# Substitutions in a minibinder against a virion-associated component

The target is a virion-associated component, with this sequence: MTHFKSDAAKGKTPVTYPRGAGYATTQRYVATIPATAAVGDIVEIACIPPGCRPVEAVIDADGAVSGDIGVMTGDWGKEDAERTCGAEIAAAQDLTADAVFRPTKPSAYRIPSNDAARGIGVKITTAPTAAVAIGITLTVVA

The starting design is a 68-residue minibinder: GLLHRLRIASYKKDGDYISIKVKAKDVGEDYFDTIRIMDRWADLEGYDVDLFPKPDNYILFELRKRRQ

Computed backbone of the complex, before any changes:
């Protein structure tokens, strides 16, 4: 399993954070899924900041790939082979013909807050044949 | 001052830039308090603030002096 990361997950771009309880922020996170990505590889893309819960996500992609989209175990951005990626947001989501969507699974709207920063990632279920640009526009509430 | 209320793990100033790493408590309330304190301090000192969550309940704040 290979762990790819967005610029935010690499620590290269900052994370927008609500400045008070009940405030919301929206940030678009982007990553490239390389053409060499294999089934079971994970791309860590968006951050659920400490003390926040996601309330909306919009997923976009420009190429042929599918994956489980959900909450990663372990700490945001940490290199750790034990980390896994859930499917709370979407399971085996086809990211090609309908490259912009909002999640329809109820679990996508029921992710609780946590005291640690968490990653939202994609676990590849159908490998790409070319590099794919993927975006997650995430709205969180404090 | 306000920075005394924070658990500062590192502080580095380089001209118009300050980098401050803070260890917050494990409970969510401390993250908001930490951000509020840093926002207030940065505003009083004339800095814009970027936030980078880190593992193990650290927050890295990158401050840049506002242009006048």
């Amino acid at each position: 399993m290979t762990h790819f990361k967005s610029d935010a997950a690499k620590g290269k771009t900052p994370v927008t954070y609500p400045r008070g309880a009940g405030y919301a922020t929206t940030q678009r996170y982007v990553a490239t899924i390389p053409a060499t990505a294999a089934v079971g590889d994970i791309v860590e893309i968006a951050c659920i900041p400490p003390g926040c819960r996601p309330v909306e996500a919009v997923i976009d992609a420009d190429g042929a790939v599918s994956g489980d989209i959900g909450v990663m175990t372990g700490d945001w951005g940490k290199e750790d082979a034990e980390r896994t990626c859930g499917a709370e947001i979407a399971a085996a989501q086809d990211l090609t013909a309908d490259a912009v969507f909002r999640p329809t699974k109820p679990s996508a709207y029921r992710i609780p807050s946590n005291d640690a920063a968490r990653g939202i990632g994609v676990k590849i279920t159908t490998a790409p044949t070319a590099a794919v640009a993927i975006g997650i526009t995430l709205t969180v509430v404090a | 001052g306000l920075l005394h209320r924070l658990r500062i793990a590192s502080y580095k100033k380089d001209g118009d830039y300050i980098s401050i790493k803070v260890k917050a408590k494990d409970v969510g309330e401390d993250y908001f308090d930490t951000i509020r304190i840093m926002d207030r301090w940065a505003d009083l000192e004339g800095y814009d603030v970027d936030l980078f969550p880190k593992p193990d309940n650290y927050i890295l704040f990158e401050l840049r002096k506002r242009r006048q």

Every structure and outcome here reflects how a prediction model sees the interface, and none is a laboratory measurement.

## V27K

Binder Val27 sits in a loop and only grazes target Asp115. What does a lysine do there?

Prediction: The mutant comes out ahead and becomes the working design. Lys27 also just grazes target Asp115, while binder Pro55 now meets target Lys78 and binder Asp56 gains a backbone hydrogen bond to target Asp75. A polar side chain may suit this loop better than valine.

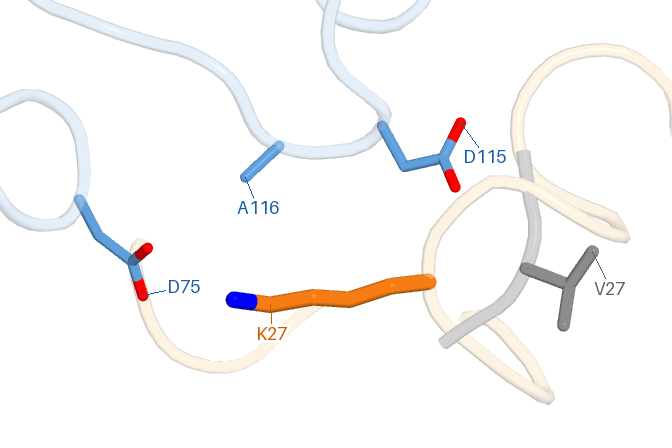
V27K near target Asp75, Asp115 and Ala116, with the old side chain gray, the new one orange and target residues blue. These views use one predicted model apiece and draw its polar contacts as dashes; the text follows the consensus of the predictions, so the two can differ.

## L51I and P53D

In the binder's third strand, Leu51 pairs its backbone with target Val15 and lies against target Tyr17, while Pro53 touches target Val15 and Ala117. What if they become isoleucine and aspartate?

Prediction: Computed binding goes down sharply, and the model cannot place the binder reliably. A charge in proline's nonpolar niche is a plausible cause, though isoleucine's branching could contribute.

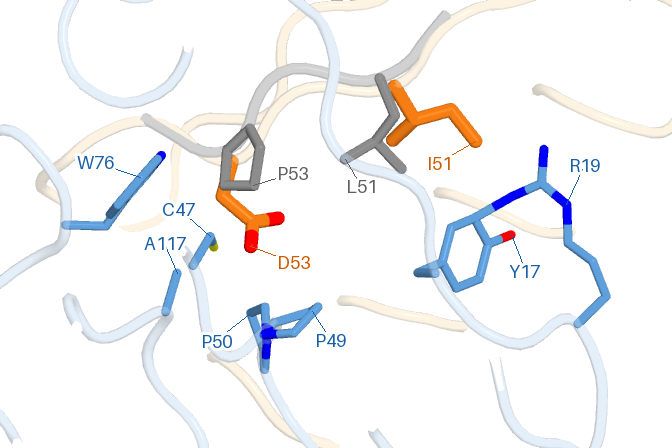
L51I and P53D with target Tyr17, Pro50, Trp76 and Ala117.

## F52I and P53W

Binder Phe52, in the same strand, covers target Gly11, Thr13 and Pro14. How does isoleucine fare there, with tryptophan replacing binder Pro53 against target Val15 and Ala117?

Prediction: The pair is expected to hurt badly, leaving no dependable binding mode. Both newcomers are hydrophobic, so shape probably matters: one lacks a flat ring, and the other is much bulkier than proline.

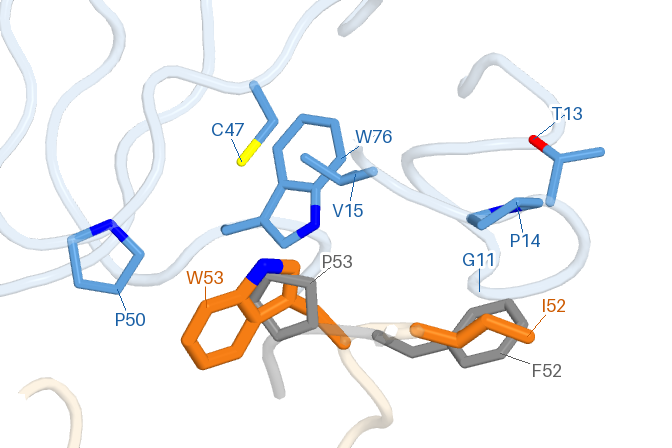
F52I and P53W with target Thr13, Pro14, Val15 and Trp76.

## D50W and K54L

Also on this strand, binder Asp50 rests on target Pro14 and binder Lys54 brushes target Gly11. What comes of making both hydrophobic?

Prediction: The mutant falls behind the working design. Trp50 still rests on target Pro14, and Leu54 finds no lasting partner. The added hydrophobic surface seems to buy nothing, but the contacts do not show which substitution costs more.

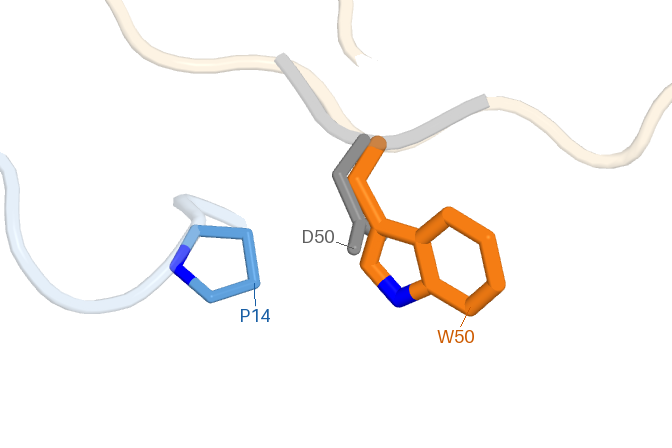
D50W beside target Pro14.

## P55K and D56L

Binder Pro55, late in the third strand, touches target Asp75 and Lys78. Binder Asp56, in the following loop, has a backbone hydrogen bond to target Asp75 despite their like charges. What do lysine and leucine do here?

Prediction: They are predicted to destabilize the complex greatly, and its arrangement becomes uncertain. Any relief of charge repulsion may be outweighed by losing proline's rigidity or by bringing a lysine near target Lys78.

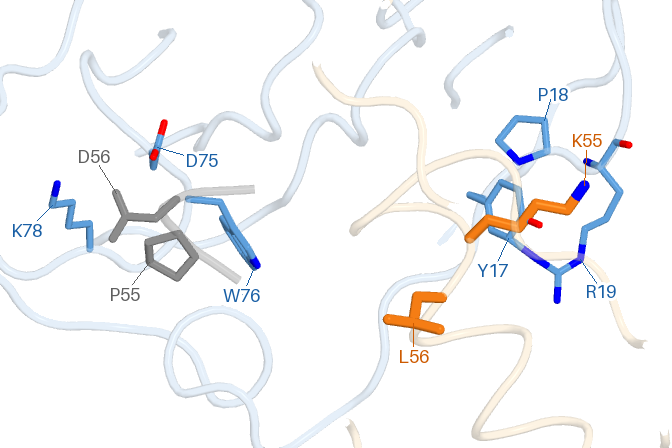
P55K and D56L with target Asp75, Trp76 and Lys78.

## F52V and P53M

Binder Phe52 lies over target Gly11, Thr13 and Pro14, and binder Pro53 against target Val15 and Ala117. How do valine and methionine compare?

Prediction: This mutant lands far behind, without a trustworthy docked structure. Valine probably covers too little surface, and flexible methionine cannot restrain the backbone as proline does. Either could be responsible.

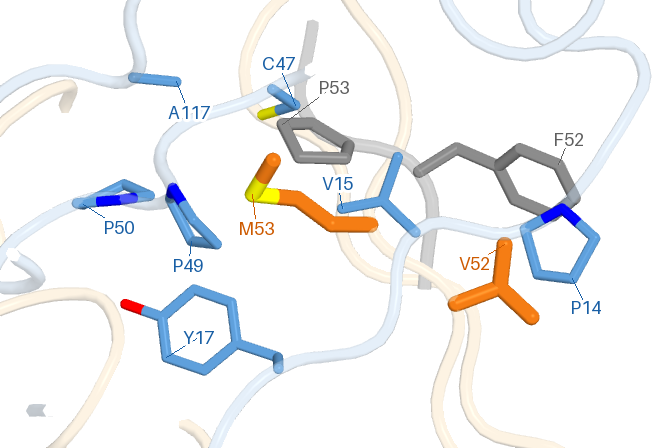
F52V and P53M with target Pro14, Val15, Pro50 and Ala117.

## I35R and K54H

Ile35, on the binder's first helix, leans on target Tyr17, and binder Lys54 skims target Gly11. What follows from arginine and histidine?

Prediction: Computed binding drops steeply, and no convincing complex emerges. Arginine puts a long, charged chain into a hydrophobic contact near target Arg19, a likely cost, although the histidine's share is unknown.

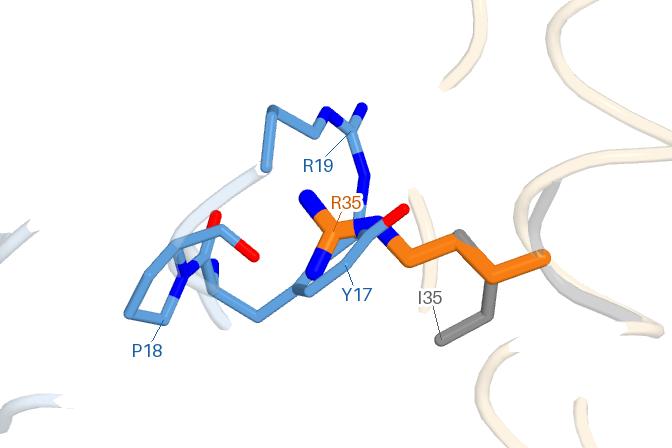
I35R with target Tyr17, Pro18 and Arg19.

## F32I and T34S

On the same helix, binder Phe32 contacts target Tyr17 and Gly51, while binder Thr34 has no regular partner. What happens when both shrink?

Prediction: The pair is expected to help, and the mutant takes over as the working design. Neither Ile32 nor Ser34 touches the target consistently, but binder Asp39 now lies against target Arg19. Less bulk may let the helix settle differently.

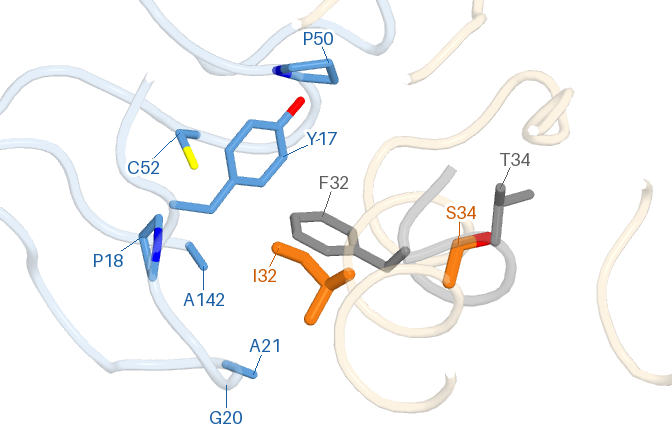
F32I and T34S with target Tyr17, Pro50 and Ala142.

## E29K and D50Y

Binder Glu29, early in the helix, makes no stable target contact, and binder Asp50 sits on target Pro14. What is the effect of lysine and tyrosine?

Prediction: Computed binding goes up substantially, and both substitutions are kept. Lys29 grazes target Asp115, and Tyr50 sits on target Pro14. Binder Lys27 gains a salt bridge to target Asp75 and a backbone hydrogen bond with target Ala116. The charge reversal may suit this acidic region, and tyrosine may fit well against proline, but their effects are not separated.

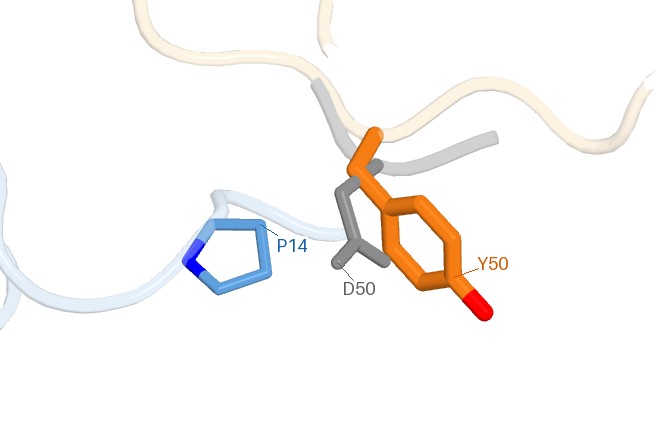
D50Y beside target Pro14.

## L51Y and P55G

Binder Leu51 makes the backbone pairing with target Val15 and contacts target Tyr17. Binder Pro55 meets target Asp75 and Lys78. How do tyrosine and glycine perform?

Prediction: Together they are predicted to be very harmful, and the binder's position is unresolved. Tyrosine may crowd the strand pairing, while glycine removes both packing surface and stiffness.

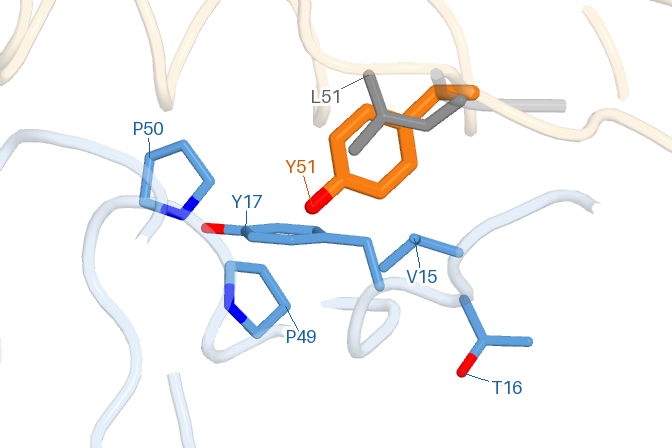
L51Y with target Val15, Tyr17 and Pro50.

## G28D and P55R

Binder Gly28, in the loop before the helix, lightly touches target Asp115. What if it becomes aspartate while arginine replaces binder Pro55 against target Asp75 and Lys78?

Prediction: The mutant trails by a wide margin. Asp28 has no steady partner, and Arg55 only skims target Trp76 and Gly77. Binder Val49, Tyr50 and Arg66 gain contacts with target Tyr17, Thr16 and Arg19 respectively, but binder Lys27 loses its bonds to target Asp75 and Ala116, and binder Asp39 its hydrogen bond to target Tyr17. The binder seems to shift, perhaps through charge repulsion or loss of the proline.

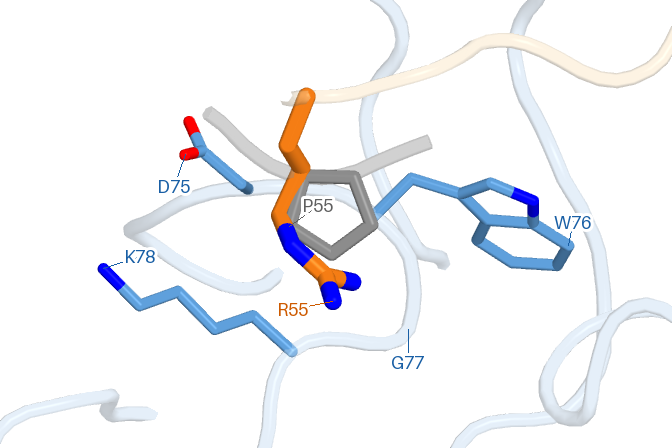
P55R with target Asp75, Trp76, Gly77 and Lys78.

## Y31F

Binder Tyr31, on the helix, presses against target Pro50. What does removing its hydroxyl do?

Prediction: This is expected to hurt considerably. Phe31 still reaches target Pro50, but binder Ile32 no longer does, and the hydrogen bonds from binder Lys27 to target Ala116 and binder Asp39 to target Tyr17 disappear. Tyr31 hydrogen-bonds to the backbone of target Asp115 in the starting design, so the hydroxyl may help position the helix, although that bond is not evident in the working design.

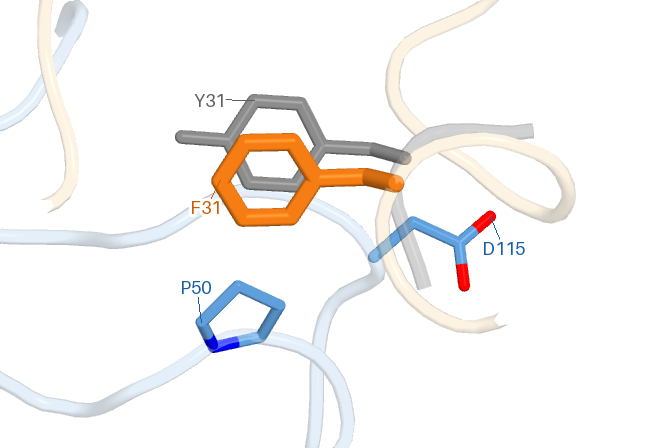
Y31F with target Pro50 and Asp115.

## F52G

Binder Phe52 spreads across target Gly11, Thr13 and Pro14. What happens without its side chain?

Prediction: The complex is strongly destabilized in the model, with no settled placement of the binder. This lone substitution shows that the position matters, probably because the ring covers the target's loop and because glycine favors strands poorly.

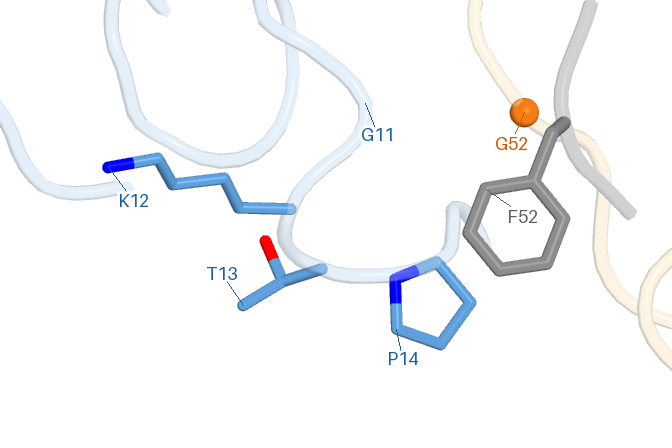
F52G with target Gly11, Lys12, Thr13 and Pro14.

## P53T

Binder Pro53 now nestles among target Val15, Trp76 and Ala117. How does threonine, of similar size, compare?

Prediction: It comes out far behind, and the docking is unreliable. With nothing else changed, this suggests that proline's nonpolar ring or its backbone constraint is needed, and that matching its size is not enough.

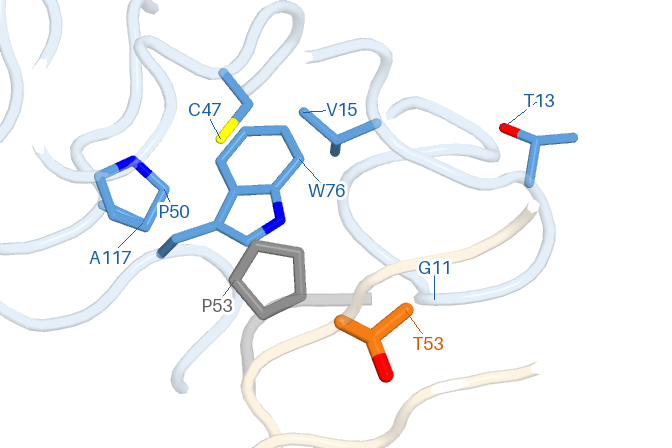
P53T with target Val15, Trp76 and Ala117.

## K27E

Binder Lys27 forms a salt bridge with target Asp75 and a backbone hydrogen bond with target Ala116. What does reversing its charge do?

Prediction: The substitution is predicted to be harmless but no improvement, so Lys27 stays. Glu27 has no lasting target contact, binder Ile32 leaves target Pro50, and binder Asp30 approaches the like-charged target Asp115. Binder Tyr31 gains packing and a backbone hydrogen bond with target Asp115, which may compensate. The salt bridge appears dispensable.

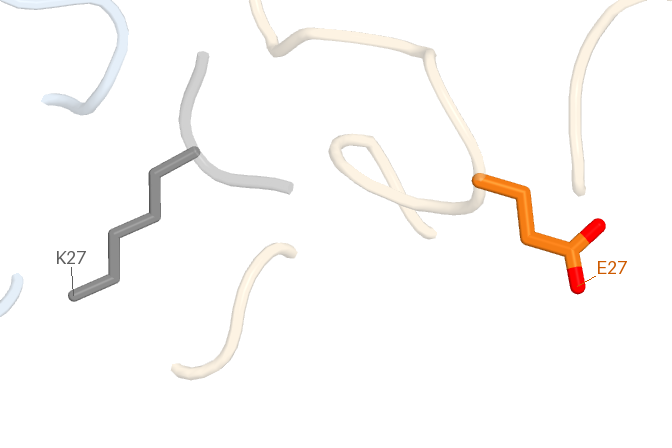
K27E, with no target residue near enough to be drawn.

## K21L and I35V

Lys21, in the binder's second strand, has no consistent target contact, while binder Ile35 touches target Tyr17 and Pro50. What do leucine and valine bring?

Prediction: The pair is predicted to be helpful and enters the working design. Val35 keeps both partners, and Leu21 has none. Binder Tyr31 reaches target Ala116, binder Ile32 reaches target Gly51, and binder Asp39 adds a backbone hydrogen bond to target Arg19. Binder Lys27 loses its hydrogen bond to target Ala116, and binder Pro55 leaves target Asp75. Valine may let the helix sit closer, though leucine could act through the binder's fold.

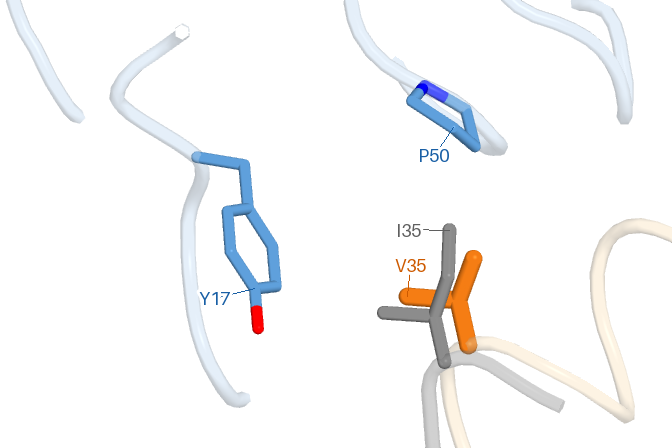
I35V with target Tyr17 and Pro50.

## V35I and Y50Q

Binder Val35 contacts target Tyr17 and Pro50, and binder Tyr50 lies on target Pro14. What if isoleucine returns and glutamine replaces the tyrosine?

Prediction: Computed binding goes down. Both positions keep their partners, but binder Lys27 and Tyr31 lose target Ala116, and binder Ile32 loses target Gly51. This fits a closer approach with valine, although losing the aromatic ring may also count.

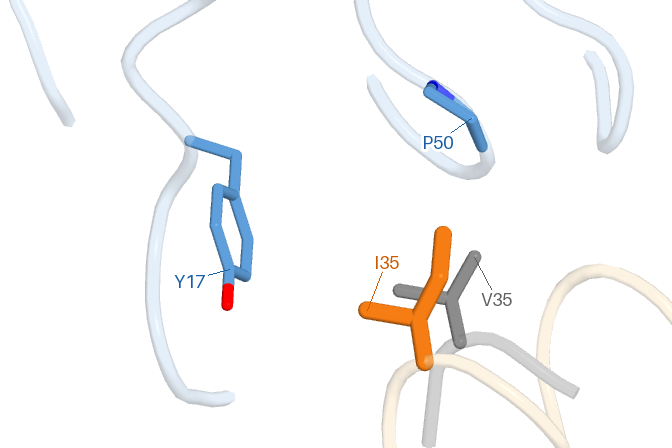
V35I with target Tyr17 and Pro50.

## K29G

Binder Lys29 makes only glancing contact with target Asp115. How does glycine fare in its place?

Prediction: The mutant is expected to bind much more weakly. Gly29 still grazes target Asp115, and binder Tyr31 now packs there, but binder Lys27 loses target Asp75 and Ala116, and binder Ile32 loses target Pro50. Glycine may loosen the start of the helix, and it removes a positive charge near an acidic surface.

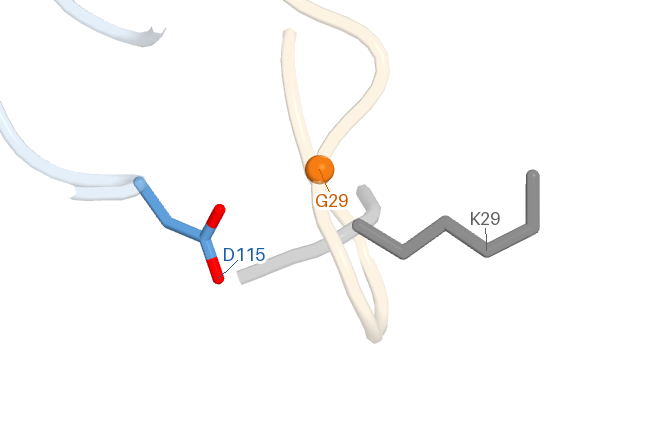
K29G near target Asp115.

## V35A and P53D

Binder Val35 sits against target Tyr17 and Pro50, and binder Pro53 against target Val15, Trp76 and Ala117. What do alanine and aspartate do?

Prediction: They are predicted to be highly harmful, with no credible bound arrangement. Given the result for P53T, losing the proline could be enough, so alanine's own effect remains unknown.

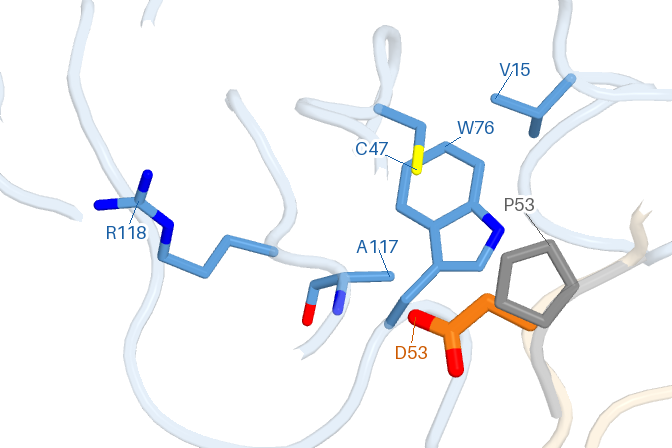
P53D with target Val15, Trp76 and Ala117.

## The final design

The best design carries K21L, V27K, E29K, F32I, T34S, I35V and D50Y. It comes out far ahead of the start in the prediction, with a confidently modelled interface.

Its sequence is: GLLHRLRIASYKKDGDYISILVKAKDKGKDYIDSVRIMDRWADLEGYDVYLFPKPDNYILFELRKRRQ

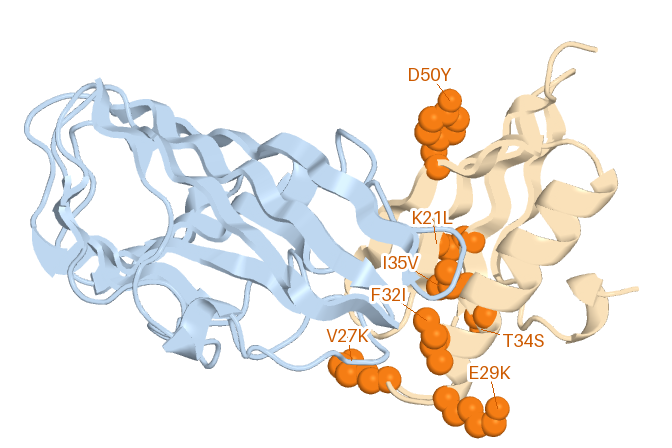
The whole final complex, with the target pale blue, the binder pale orange and the side chains that differ from the start as orange spheres.

## What this target wants from a binder

The predictions favor a strand that pairs with the backbone of target Val15, here through binder Leu51. Along it, they favor binder Phe52 over target Gly11, Thr13 and Pro14, and binder Pro53 among target Val15, Trp76 and Ala117. Single substitutions support both. Binder Tyr50 on target Pro14, Leu51 itself and binder Pro55 beside target Lys78 also look worth keeping, though each is changed only in pairs.

On the binder's helix, the predictions favor Tyr31 with its hydroxyl, and modest hydrophobic side chains at positions 32 and 35, facing the target's Tyr17, Pro50 and Gly51. Binder Asp39 complements target Arg19 but is never varied. Lysine is preferred to glycine at binder position 29, while position 27 accepts either charge.

In the binder, the predictions argue against replacing Pro53, shrinking Phe52, removing the Tyr31 hydroxyl or putting glycine at position 29. Less certainly, they disfavor charged side chains at positions 35 and 55.